Interviewer: A cysteine sits in a loop at this site on TusA, a sulfurtransferase from Pseudomonadota. What are the starting sequences?

The target: MEAKQTLDARGLNCPLPILRTKKSLISLQSGETLKVISTDPGSLKDMSSFCSQTGNELLSSQQQGKDFEFVIRKA

The binder, a nanobody numbered sequentially along its chain: DVQLVESGGGLVQPGGSLRLSCAYSGSSSSEILMDWYRQAPGKERELVAGITLAGSGYADSTNYADSVKGRFTISRDSAKNTVYLQMNSLKPEDTAVYYCNADASRGGTLYAYWGQGTQVTVSS

Co-folded model of the target and the binder:
């Protein structure tokens, strides 16, 4: 199933991928999903921490080469 | 310190077009998130469109709210340090004060900057 929105955050360094994610989630309704693509290895830990702290659900976290792909469900 | 100046707002008929500009200046880092928000009377401020001014090796990325996809285009002119919001097929519900927002990271700390806003009115 395709996410409601896809956010391309490649080329950004911490903490900017998290900020873009936060901003994108504000525009979504509860239950909608956001796919995020990042190249910053720090985003693996940061995205998990962000979702835990904000109550948004991290549905998946994958690595495709240098890219890190996340799917988040808006709480 | 980053300074933002919006311009390009005005009164336009439904179906018309406007281009908003956000000129940015000051000592900024190489990575900046630039967004346009809008706020209609009695409503909360909402994100309209965003553009990443990414470092070398990556193209700028853009994103749009569903309500404006296909009608609005965000872009930049790096030679002029200006981000644009091209607004086509304008509707009365696009009437709002439009704000430019910049976020930059310095030493891991986020700094947010806002412009003063520019009024867009879509009415017959």

Designer: That cysteine is target C14, in a loop leading into the helix bearing L16, L19, R20 and K23. Every structure and binding effect here is inferred by computation, not observed. Each candidate is compared with the reference, the best design so far.

Interviewer: What does the replacement E31->I do in the binder's CDR1?

Designer: It is predicted to diminish binding. E31 hydrogen-bonds to target N13, which an isoleucine side chain cannot do. That may explain the loss, though the candidate has no reliable pose to inspect.

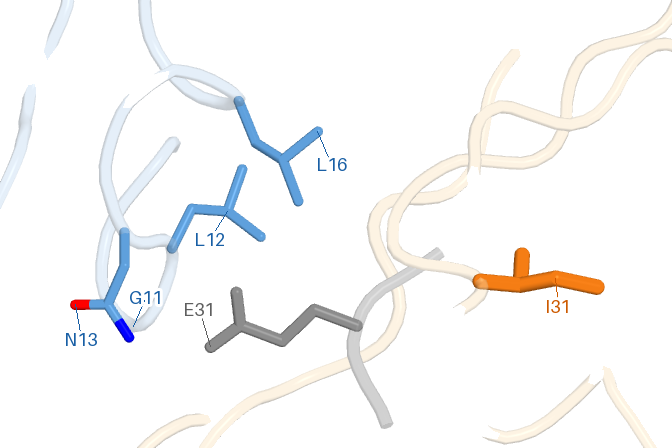
E31->I on the reference pose near target L12 and N13, with the old side chain gray, the new orange and target residues blue. Only one of the repeated predictions is pictured each time, with dashes for its possible hydrogen bonds; the text goes by what most predictions agree on, which may be fewer bonds.

Interviewer: And I51->Q in CDR2 with S105->Y in CDR3?

Designer: Predicted affinity falls. In the reference, I51 grazes target R20 and S105 rests against L16. Tyrosine may be too bulky there, but the pose is uncertain and either replacement could be responsible.

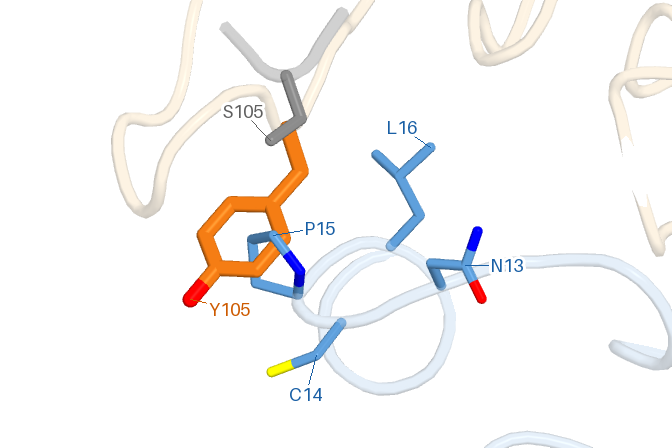
S105->Y on the reference pose, near target P15 and L16.

Interviewer: What about D103->W in CDR3?

Designer: The calculation disfavors it. D103 lies against target L19 and forms a salt bridge with K23. Tryptophan removes the charge and adds bulk, plausibly why no convincing pose emerges.

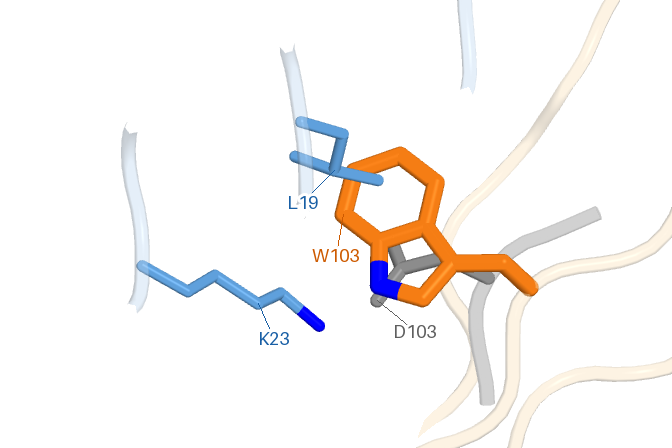
D103->W on the reference pose, near target L19 and K23.

Interviewer: Suppose CDR2 takes both T52->W and Y58->W?

Designer: The pair is expected to reduce affinity. T52 contacts target L12, while Y58 covers R10, G11 and T39. The larger rings may crowd this surface, but their placement is unresolved and their effects are inseparable.

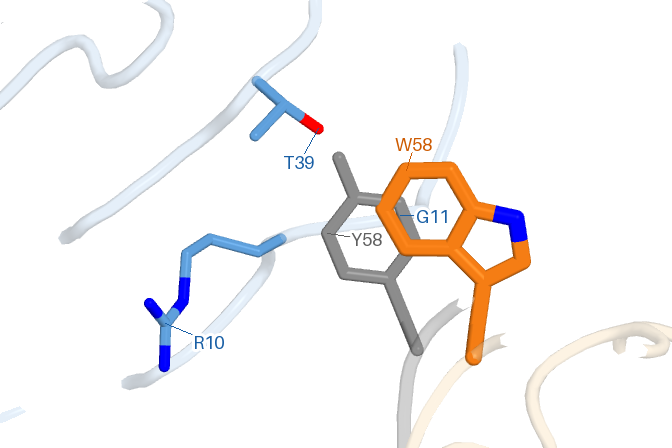
Y58->W on the reference pose, near target R10, G11 and T39.

Interviewer: How does G108->R fare in CDR3?

Designer: It is predicted to boost binding. Glycine only brushes target P15, whereas arginine reaches D46 on a helix and forms a salt bridge, the likely source of the gain. This candidate becomes the reference.

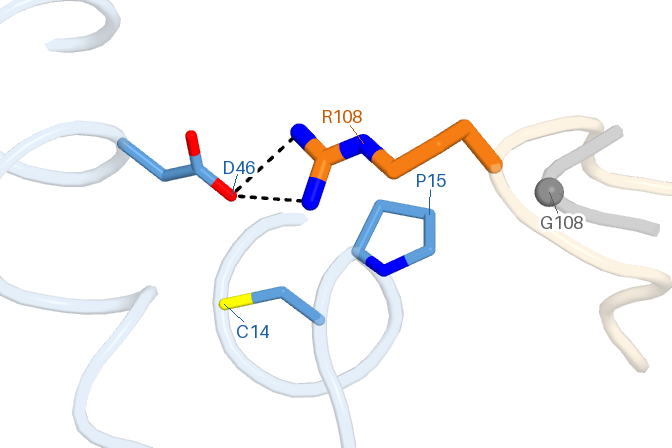
G108->R beside target C14, P15 and D46.

Interviewer: What happens with D35->Y in CDR1 and Y58->S in CDR2?

Designer: Predicted affinity falls sharply. In the reference, D35 pairs with target R20 and K23, and Y58 lies over R10, G11 and T39. The candidate gives up both the charge and that ring, and has no dependable pose. Either loss could matter.

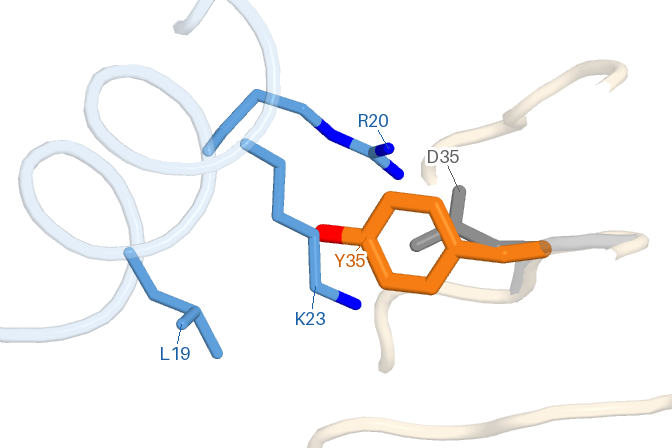
D35->Y on the reference pose, near target R20 and K23.

Interviewer: And L53->I in CDR2?

Designer: The predicted effect is positive. Leucine has no persistent target contact, and isoleucine merely skims L12. Its binder neighbors gain more: T52 hydrogen-bonds to target R20, A54 settles against G11, and G55 makes a backbone-to-backbone hydrogen bond with G11. Branching nearer the backbone may reshape the loop. The reference now includes I53.

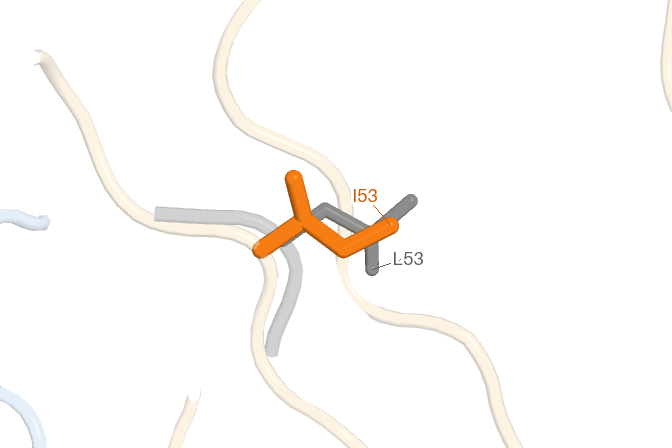
L53->I, with no target residue near enough to be drawn.

Interviewer: What does L33->A do in CDR1?

Designer: It is strongly disfavored by the calculation. Leucine nestles among target L12, L16, L19 and R20, while alanine reaches only R20. The binder also loses backbone hydrogen bonds from I51 to R20 and G55 to G11, plus S105's contact with P15. Leaving this hydrophobic patch unfilled seems to loosen the surrounding interface.

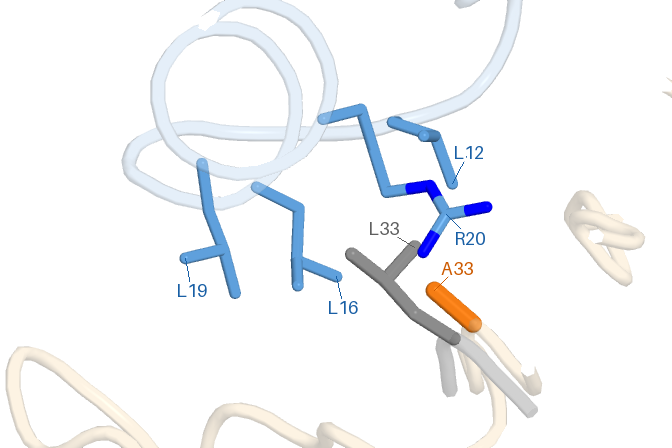
L33->A among target L12, L16, L19 and R20.

Interviewer: What about Y58->D in CDR2?

Designer: It is expected to reduce affinity greatly. Aspartate might seem a match for target R10, but it cannot supply tyrosine's broad face against R10, G11 and T39. Shape probably matters more than charge here, although no trustworthy pose confirms that.

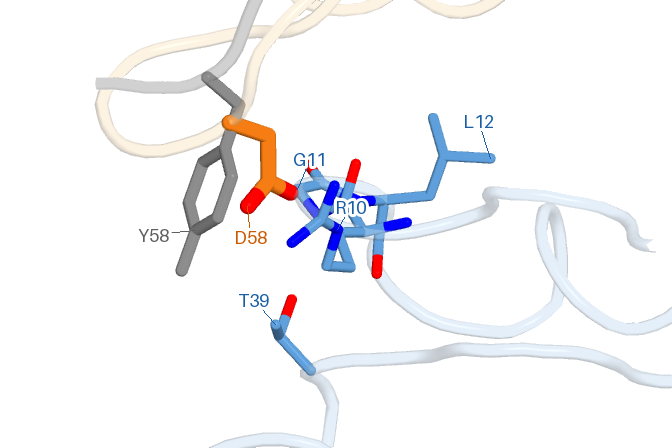
Y58->D on the reference pose, near target R10, G11 and T39.

Interviewer: And G55->R in CDR2 with D103->E in CDR3?

Designer: Predicted affinity rises. R55 keeps glycine's backbone bond to target G11, lies against that residue, and adds hydrogen bonds to its backbone and to N13. The longer E103 preserves the K23 salt bridge and L19 contact while also packing against K23. Either could contribute, and both enter the reference.

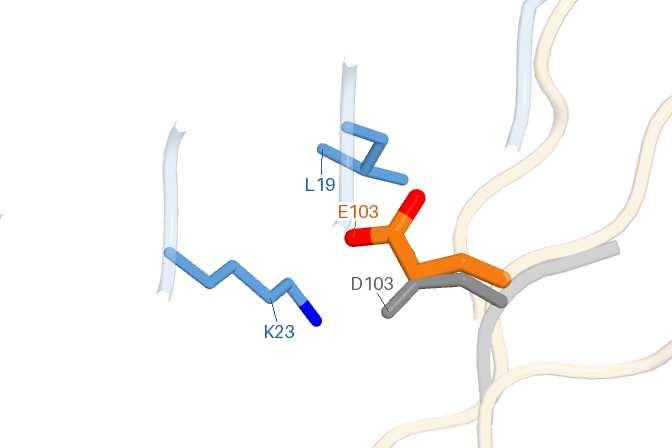
D103->E beside target L19 and K23.

Interviewer: How does L33->E fare in CDR1?

Designer: The predicted effect is strongly negative. Although target R20 is close, leucine also contacts L12, L16 and L19, poor company for a charge. The pose is unreliable, but like alanine, glutamate probably fails to provide enough hydrophobic surface.

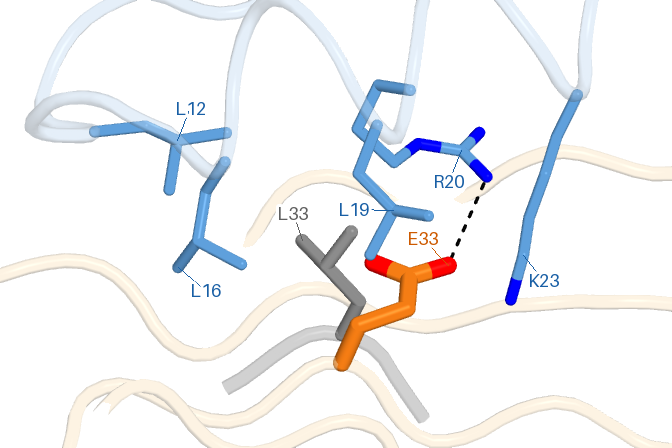
L33->E near target L12, L16, L19 and R20.

Interviewer: What about L110->V in CDR3?

Designer: Predicted affinity is essentially unchanged. Leucine touches target P15 and L19, and the shorter valine retains only L19, so this P15 contact appears dispensable. The reference keeps leucine.

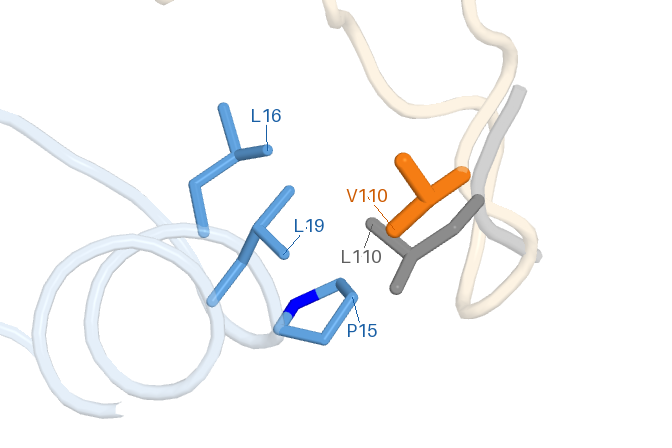
L110->V beside target P15 and L19.

Interviewer: And E31->L in CDR1 with R55->Y in CDR2?

Designer: Together they are predicted to diminish binding severely. In the reference, E31 rests on target L12 and N13 and hydrogen-bonds to the N13 backbone, while R55 bonds to G11 and N13. Both replacements may disturb this polar network, but no clear pose emerges and neither is isolated.

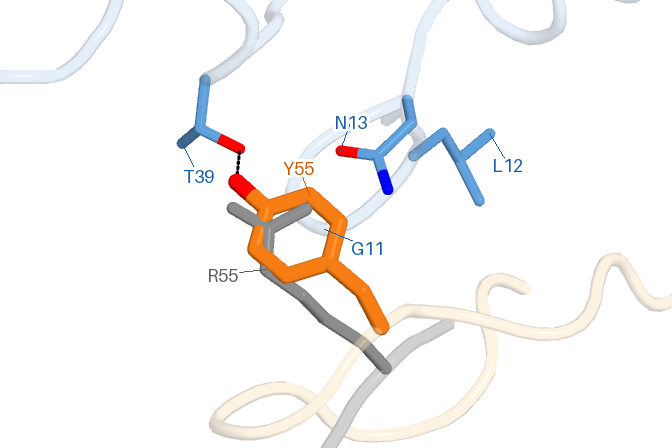
R55->Y near target G11, L12 and N13.

Interviewer: What does R108->Q do in CDR3?

Designer: Predicted affinity falls. Neutral glutamine loses the salt bridge to target D46 and only grazes C14 and P15. Binder R55 also loses a hydrogen bond to the G11 backbone. Together with the glycine comparison, this suggests that position 108 benefits from charge and reach.

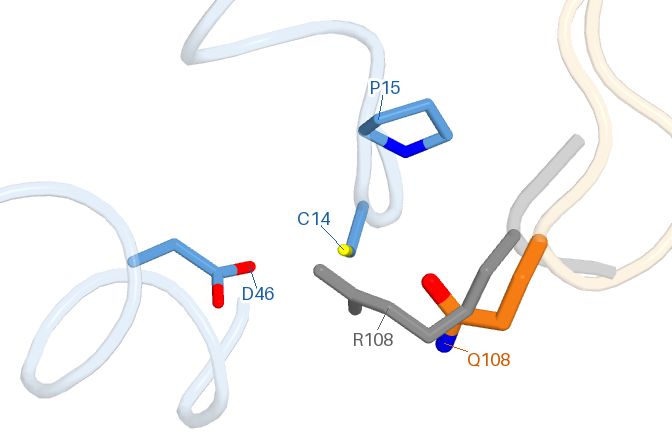
R108->Q near target C14, P15 and D46.

Interviewer: And G107->V in CDR3?

Designer: The calculation disfavors it. Glycine lightly touches target C14 and P15, and valine makes no lasting contact. Such a small contact change explains little; perhaps the loop needs glycine's flexibility.

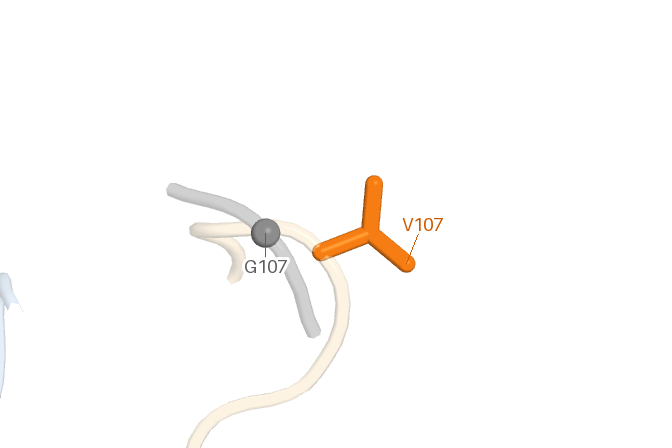
G107->V, with no target residue within drawing range.

Interviewer: How does S105->N fare in CDR3?

Designer: It is expected to reduce affinity. Asparagine keeps serine's contact with target L16 and adds a hydrogen bond to the C14 backbone. However, binder R108 loses its D46 salt bridge and L110 leaves P15. The new bond apparently costs more elsewhere in the loop than it returns.

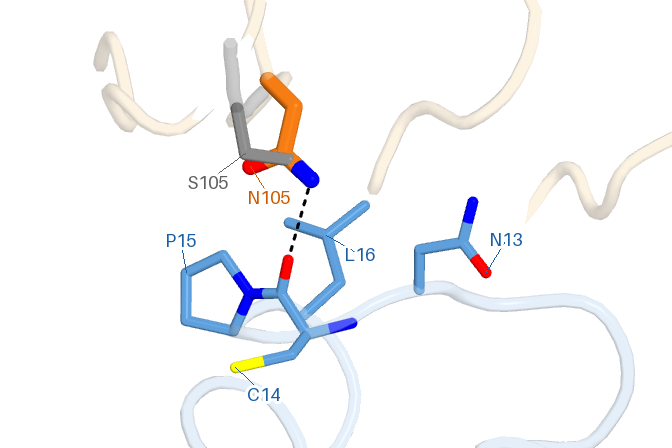
S105->N beside target C14 and L16.

Interviewer: What about R55->K in CDR2 with L110->G in CDR3?

Designer: The predicted effect is negative. Lysine retains the backbone pairing and packing with target G11, but loses arginine's additional bonds to G11 and N13. Glycine scarcely reaches P15 and L19, where leucine sits snugly. Elsewhere, binder E31 loses its N13 backbone bond, S105 leaves L16, T52 trades its R20 hydrogen bond for packing, and R108 gains contact with C14. Neither replacement can be blamed alone.

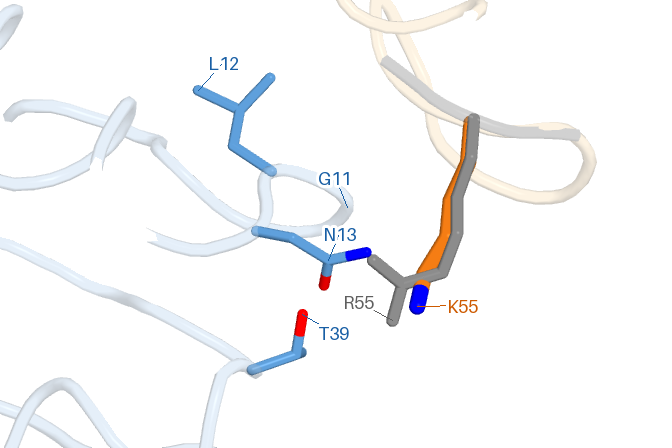
R55->K beside target G11 and N13.

Interviewer: Which design comes out best overall?

Designer: The one carrying G108->R, L53->I, G55->R and D103->E. Its predicted binding is far better than the starting design's, with moderate confidence in the modelled interface.

Its sequence: DVQLVESGGGLVQPGGSLRLSCAYSGSSSSEILMDWYRQAPGKERELVAGITIARSGYADSTNYADSVKGRFTISRDSAKNTVYLQMNSLKPEDTAVYYCNAEASRGRTLYAYWGQGTQVTVSS

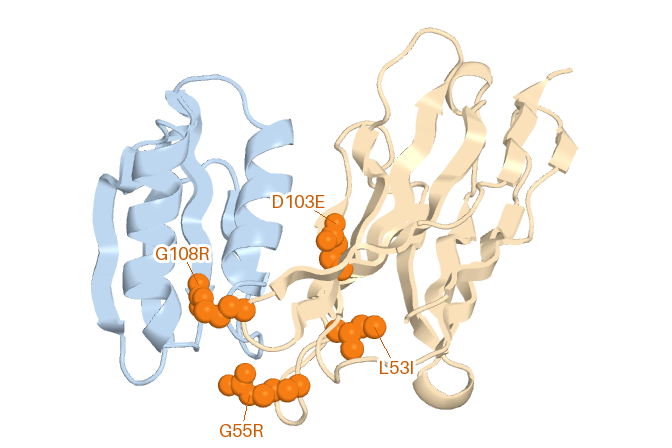
The final complex, with the target pale blue, the binder pale orange and side chains differing from the start as orange spheres.

Interviewer: What does this target want from a binder?

Designer: The predictions favor a hydrophobic center ringed by polar partners. Binder L33 fills the patch of target L12, L16 and L19, and Y58 covers R10, G11 and T39. Acidic side chains at binder positions 35 and 103 meet target K23, with D35 also engaging R20, while R108 reaches target D46. Binder E31 and R55 hydrogen-bond to the target loop around G11 and N13, and I53 seems to help position CDR2.

The calculations argue against shrinking or charging binder L33, swapping Y58 for a small polar residue, making E31 hydrophobic, or removing the charges at 103 and 108. They also favor keeping S105 and G107 small, whereas position 110 tolerates valine.